Biochemist: A phenylalanine sits on a helix at this site on Ribonuclease P protein component 2, from a Candidatus Bathyarchaeota archaeon. Here are the sequences.

Target: MRDKVRRRYFALKIDSNEKISQKEFMDAVWETILRLYGEYGASKMGLTLINYDADKGLAIIRATHTEIDKFRAAIAFITGMAAKPAAVRIITVSGTLKALHKKIGIKTH

Starting minibinder: MREEEEFSEEELRERLRELIIAIGLFLTKLREIVYGRKIGNRGELNKIIRTFQRFFERFLARR

Backbone model:
């Protein structure tokens, strides 16, 4: 097999009127994934939190390439975190962290 | 042809997963419209999403 396990990096925006901690965010993500896909499905996703900025409501999560649609769908179903109203939007997705940072850093100036 | 009971539960679960993914991808587009373009109502979108979740939980909880 020539292809290795590929990863995708998601830049995410957390929309909430309240500040959401890293733990609250990740708990909500995992809870939703487990609810939708079960333990087996969750184990296949390869999720790793790369970076979290609670002040800006920004997160970077890495997921296994074959699981990106499952992740996108799970994120869309989040309506709250730790009983706080919250939503998560996908800003962009990239195959490398370097490319992701370029997309996030490309702003009109 | 034999009875199709043998694959029905796992096949139904897989098809439900496909449906959940399809609906979730559609909701991603709606969130982009409501939150990104500021069109529509965030509260109404959340109600729709919770309705789907309640529906799916009935099937998932009965495994």
């Amino acid at each position: 097999m020539r292809d290795k396990v590929r990863r995708r990096y998601f830049a995410l925006k957390i929309d909430s009127n309240e500040k959401i901690s890293q733990k609250e965010f990740m708990d909500a993500v995992w809870e939703t994934i487990l609810r939708l896909y079960g333990e087996y499905g969750a184990s296949k996703m390869g999720l790793t939190l790369i970076n979290y900025d609670a002040d800006k409501g920004l997160a970077i999560i890495r997921a296994t390439h074959t699981e990106i649609d499952k992740f996108r769908a799970a994120i869309a179903f989040i309506t709250g975190m730790a009983a706080k109203p919250a939503a998560v939007r996908i800003i962009t997705v990239s195959g490398t962290l370097k490319a992701l940072h370029k997309k996030i850093g490309i702003k009109t100036h | 042809m034999r009875e199709e009971e043998e694959f029905s539960e796992e096949e139904l679960r897989e098809r439900l997963r496909e449906l959940i993914i399809a609906i979730g991808l559609f909701l991603t587009k709606l969130r982009e419209i409501v939150y990104g373009r500021k069109i529509g109502n965030r509260g109404e979108l959340n109600k729709i999403i919770r309705t789907f979740q309640r529906f799916f939980e009935r099937f998932l909880a009965r495994r």

How do they meet?

Structural biologist: That ring, target F77, lies against both binder helices: I20, I23 and L27 on the first, I49, Q53 and F56 on the second. Every structure and binding change here is computed, not observed.

Biochemist: Is R31I/Q53E likely to make the binder stickier?

Structural biologist: No, likely less sticky, with no reliable pose. In the starting template, binder R31 hydrogen-bonds to the backbone of target A76 and I78, and Q53 to that of F77. Neither new side chain can ordinarily donate such bonds, which may explain it.

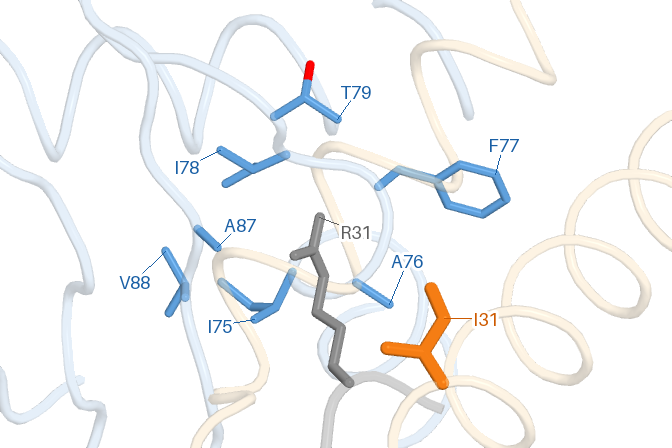
R31I overlaid on the template pose near target A76 and I78, with the old side chain gray, the new orange and target residues blue. Each close-up shows one of several predicted models, with close polar atoms joined by dashes; only those that persist from model to model count as bonds in the text.

Biochemist: Does L25M/Q53N give better affinity than the template?

Structural biologist: No, poorer predicted affinity, and the placement is uncertain. Binder L25 rests against target D69 and R72. Methionine is more flexible, and the shorter asparagine may not reach target F77's backbone.

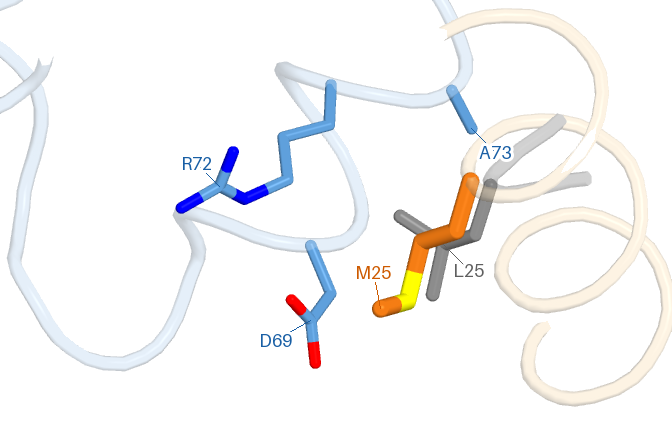
L25M beside target D69, R72 and A73.

Biochemist: Is Y35N/R50Y/F52Y predicted to bind more strongly?

Structural biologist: No, it appears to bind more weakly, without a dependable pose. Binder Y35 covers target D15, A87 and R89, a surface asparagine probably cannot span. But R50, which hydrogen-bonds to target T79, changes too, as does F52 at the edge of target F77.

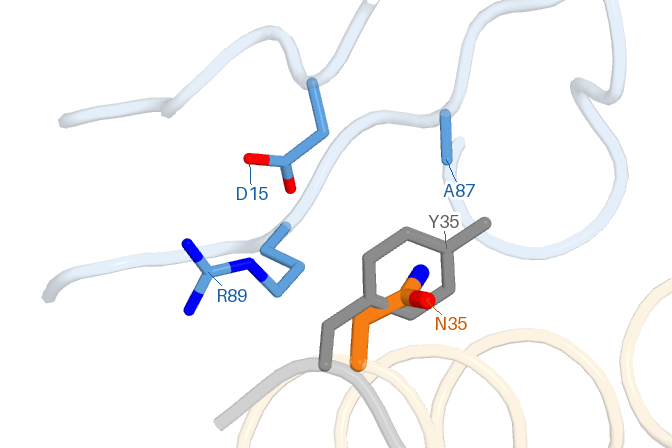
Y35N overlaid on the template pose near target D15, A87 and R89.

Biochemist: Is I20Y/L27K/L60I likely to be stickier?

Structural biologist: No, likely less sticky, and its position is unresolved. Binder I20 and L27 both touch target F77, where extra bulk or a charge could be awkward. L60 only grazes target R35.

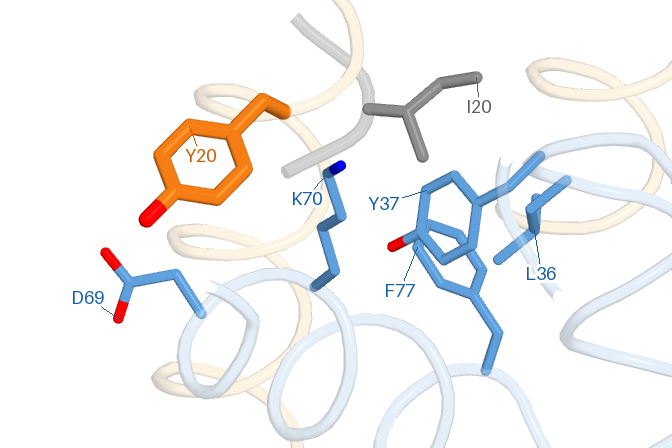
I20Y overlaid on the template pose near target L36, Y37 and F77.

Biochemist: Does L27I/R31N/E57A improve affinity?

Structural biologist: No, modelled affinity is poorer, with no trustworthy pose. Alanine cannot keep binder E57's salt bridge to target R35, asparagine lacks R31's reach, and isoleucine reshapes a side chain against target F77. Any could contribute.

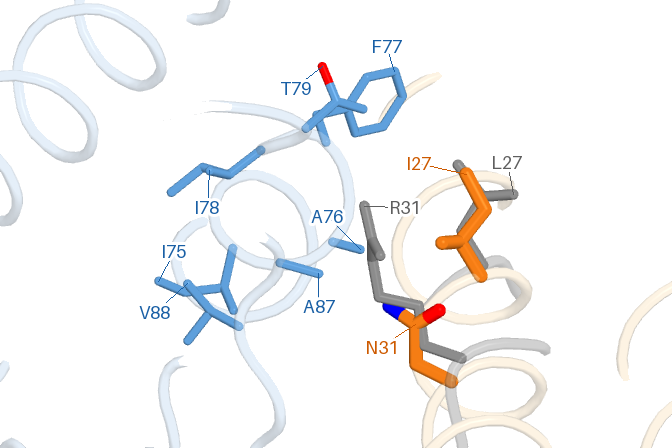
R31N and L27I near target A76, F77 and I78.

Biochemist: Is Y35F/I49H/R50Y predicted to bind more strongly?

Structural biologist: No, it appears weaker, and the docking is doubtful. Binder Y35 loses its hydroxyl, while rings replace I49, which touches target F77 and T79, and R50, which bonds to T79. They may fit poorly there.

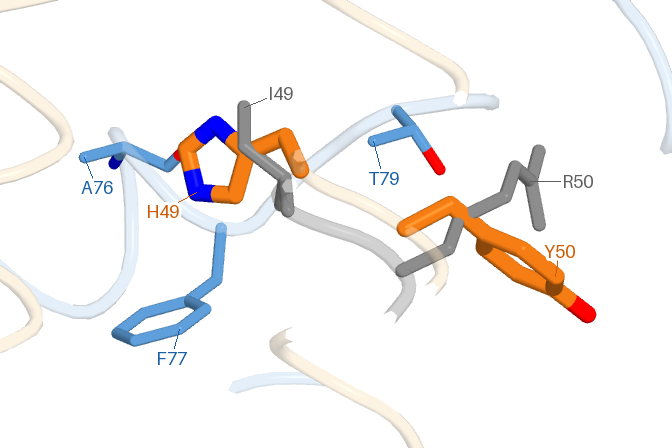
I49H and R50Y overlaid on the template pose near target F77 and T79.

Biochemist: Is T28E likely to make it stickier?

Structural biologist: Yes, likely stickier, so it becomes the template. Binder T28 only brushes target R72 and A76, whereas the longer, negative glutamate lies along R72 and forms a salt bridge. Binder E32 also pairs with target R89, though binder R17 leaves target Y37. Complementing those arginines plausibly drives the gain.

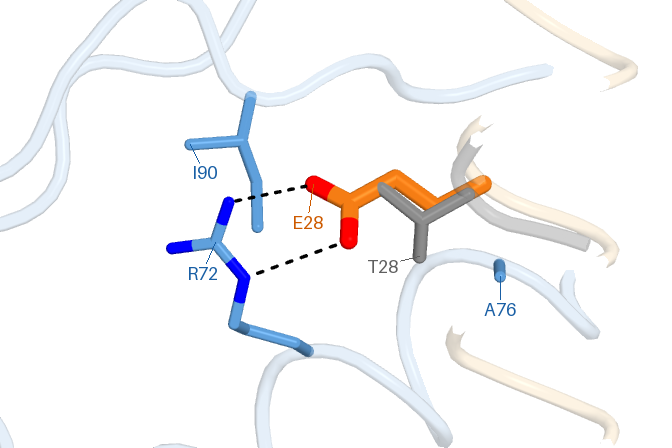
T28E beside target R72, A76 and I90.

Biochemist: Does L27D/R50G/Q53L give better affinity?

Structural biologist: No, far poorer predicted affinity, with no settled pose. Aspartate replaces a leucine against target F77 with a charge, glycine removes the side chain touching target T79 and may loosen the helix, and leucine cannot make binder Q53's hydrogen bond.

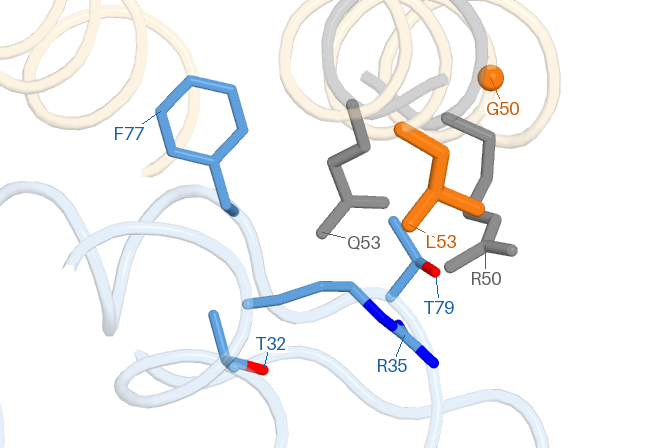
Q53L and R50G overlaid on the template pose near target F77 and T79.

Biochemist: Is I23W/Y35H predicted to bind more strongly?

Structural biologist: No, it appears to bind more weakly. Binder W23 meets target F77 more fully, H35 hydrogen-bonds to target R89, and binder R42 and N46 add contacts. However, H35 gives up tyrosine's cover of target D15 and A87, and binder E32's salt bridge disappears. Those losses may outweigh the gains.

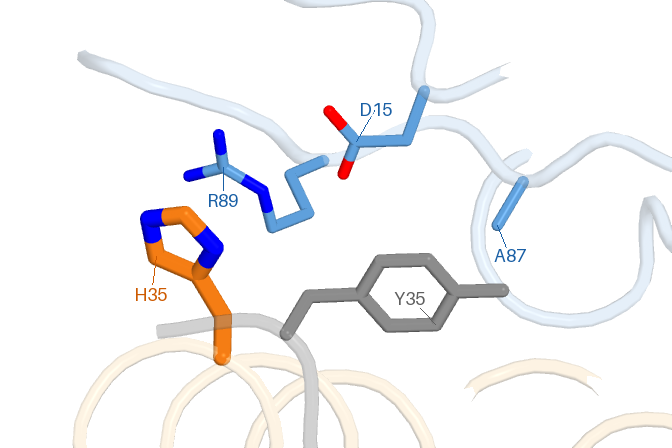
Y35H beside target D15, A87 and R89.

Biochemist: Is I21M/E28S/Q53F likely to be stickier?

Structural biologist: No, likely less sticky. Binder M21 keeps isoleucine's contacts with target D69 and K70. F53 spreads over target T32, R35, L36 and F77 but loses the backbone bond. The salt bridges to target R72 and R89 also go, suggesting that extra packing does not replace these polar links.

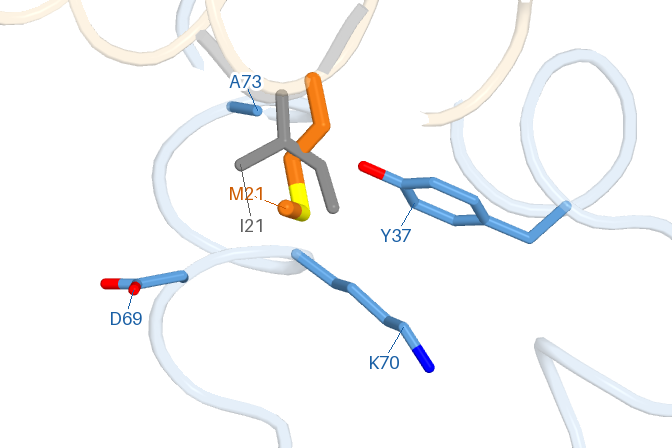
I21M near target D69 and K70.

Biochemist: Does E32V/N46L/R62T improve affinity?

Structural biologist: No, computed affinity is far poorer, and no pose is convincing. Valine cannot keep binder E32's salt bridge to target R89, a plausible cost. N46 against target T79 also changes, as does R62, which skims target L34.

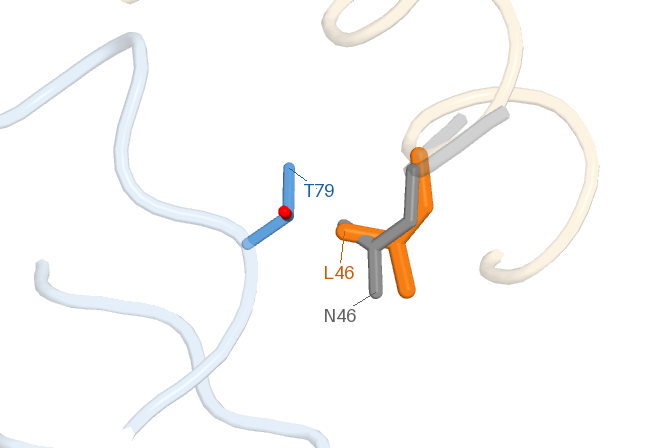
N46L beside target T79.

Biochemist: Is I20L/Q53R predicted to bind more strongly?

Structural biologist: Yes, it appears stronger, and both substitutions join the template. Binder L20 retains target L36 and F77 and adds Y37. R53 keeps glutamine's bond to target F77's backbone and reaches T32 with another. That seems to outweigh the nearby positive charge of target R35 and binder L60's lost contact with target L36, though neither substitution is tested alone.

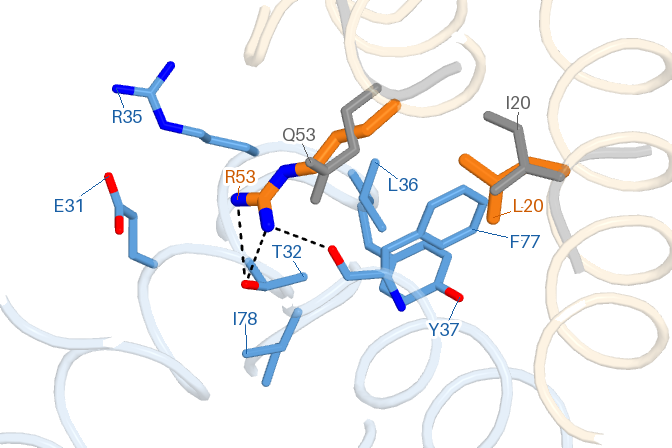
Q53R and I20L near target T32, R35, L36, Y37 and F77.

Biochemist: Is I23T likely to make it stickier?

Structural biologist: No, likely less sticky. Both side chains make only glancing contact with target F77, so direct contacts explain little. Binder R53 loses its bond to F77's backbone, hinting at an indirect effect.

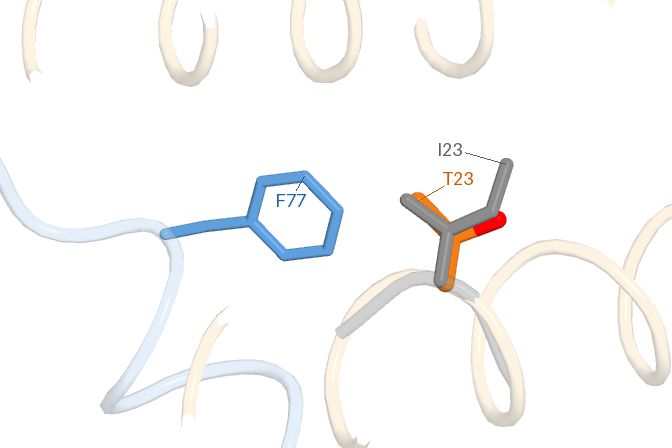
I23T beside target F77.

Biochemist: Does L20F/R53S/F56Y give better affinity?

Structural biologist: No, far poorer predicted affinity. Binder F20 keeps target F77 but loses L36 and Y37, and serine drops R53's hydrogen bonds. Y56 leaves target F77 to touch L36 and bond to its backbone. Despite small gains elsewhere, the grip around F77 seems to loosen.

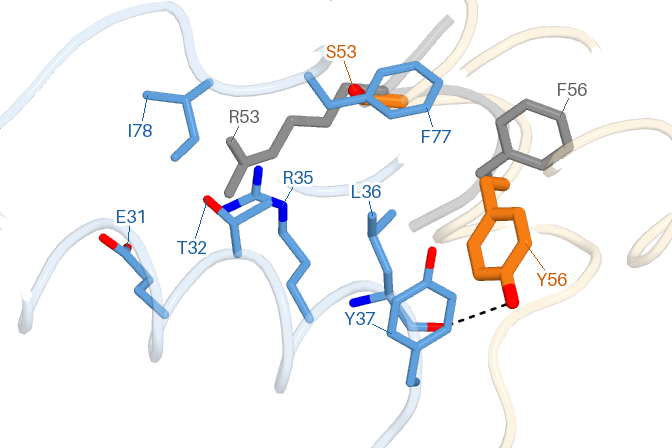
R53S and F56Y near target T32, L36 and F77.

Biochemist: Is R50K predicted to bind more strongly?

Structural biologist: No, it appears comparable, and R50 stays. In this template the arginine simply rests on target T79, and lysine, also long and positive, does the same.

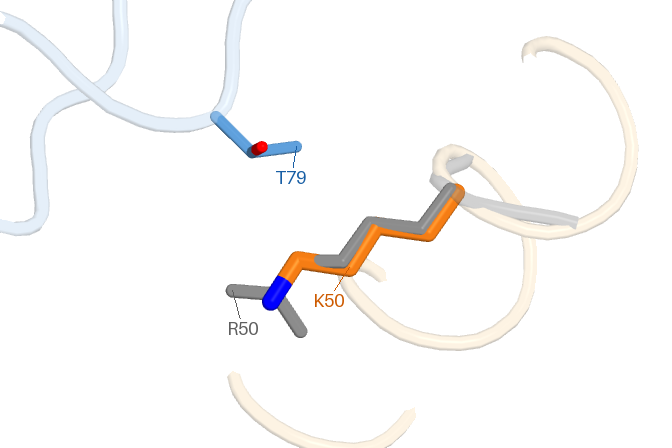
R50K beside target T79.

Biochemist: Is F26V/R31K/I49T likely to be stickier?

Structural biologist: Yes, likely stickier, and all three carry forward. Binder R31 bonds to the backbone of target A76 and I78, while K31 bonds to that of I75, A76 and V88. Its compact ammonium group may nest well among those carbonyls, though the credit cannot be separated. Binder T49 keeps target F77 and T79, position 26 makes no lasting contact either way, and L25 slips off target R72.

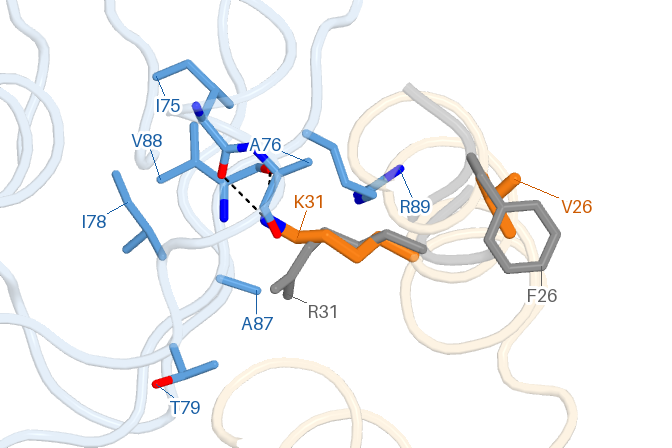
R31K and F26V, with target I75, A76, I78 and V88.

Biochemist: Does T51K/F52L improve affinity?

Structural biologist: No, predicted affinity is about equal, so the template stands. Neither residue at binder position 51 engages the target. L52 largely gives up phenylalanine's contact with target F77, while binder K31 gains a bond to target I78's backbone, perhaps compensating.

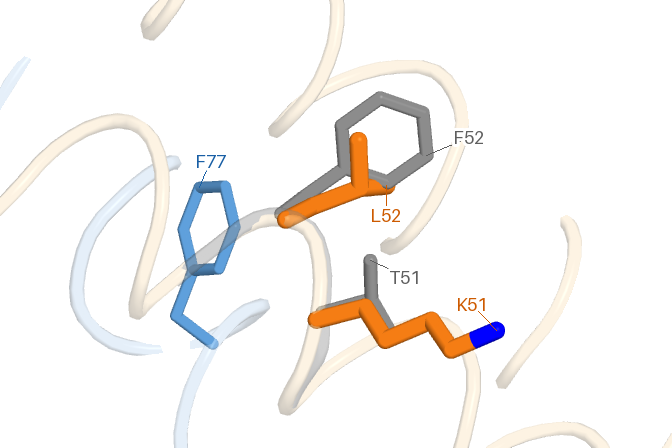
F52L and T51K, with target F77.

Biochemist: Which design comes out best?

Structural biologist: The one carrying I20L/F26V/T28E/R31K/I49T/Q53R, predicted to bind far better than the start, with a confidently modelled interface.

Final design: MREEEEFSEEELRERLRELLIAIGLVLEKLKEIVYGRKIGNRGELNKITRTFRRFFERFLARR

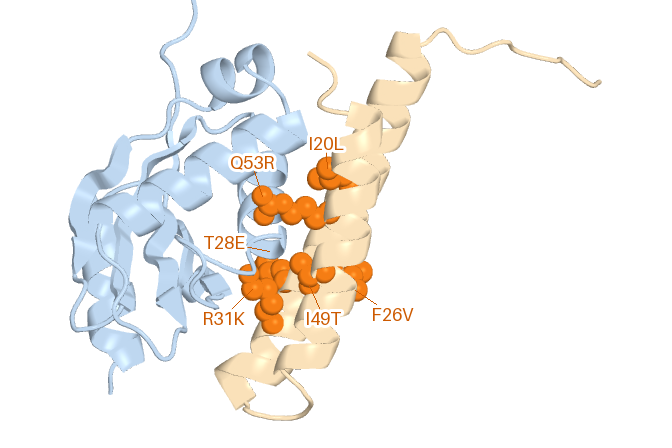
The final complex, target pale blue and binder pale orange, with side chains that differ from the start as orange spheres.

Biochemist: What does this target want from a binder?

Structural biologist: The predictions favor surrounding target F77 with nonpolar side chains, here binder L20, L27 and F56, with I23 retained nearby. They favor long hydrogen-bond donors, K31 and R53, reaching the target's backbone. Glutamates at binder 28, 32 and 57 answer target R72, R89 and R35, while binder Y35 covers target D15, A87 and R89. Binder position 50 accepts arginine or lysine.

The cautions come mostly from combined substitutions, so they are less certain. The predictions argue against charges at binder 27, aromatic rings at 20, short or nonpolar residues at 31 and 53, and giving up Y35 or the salt bridges.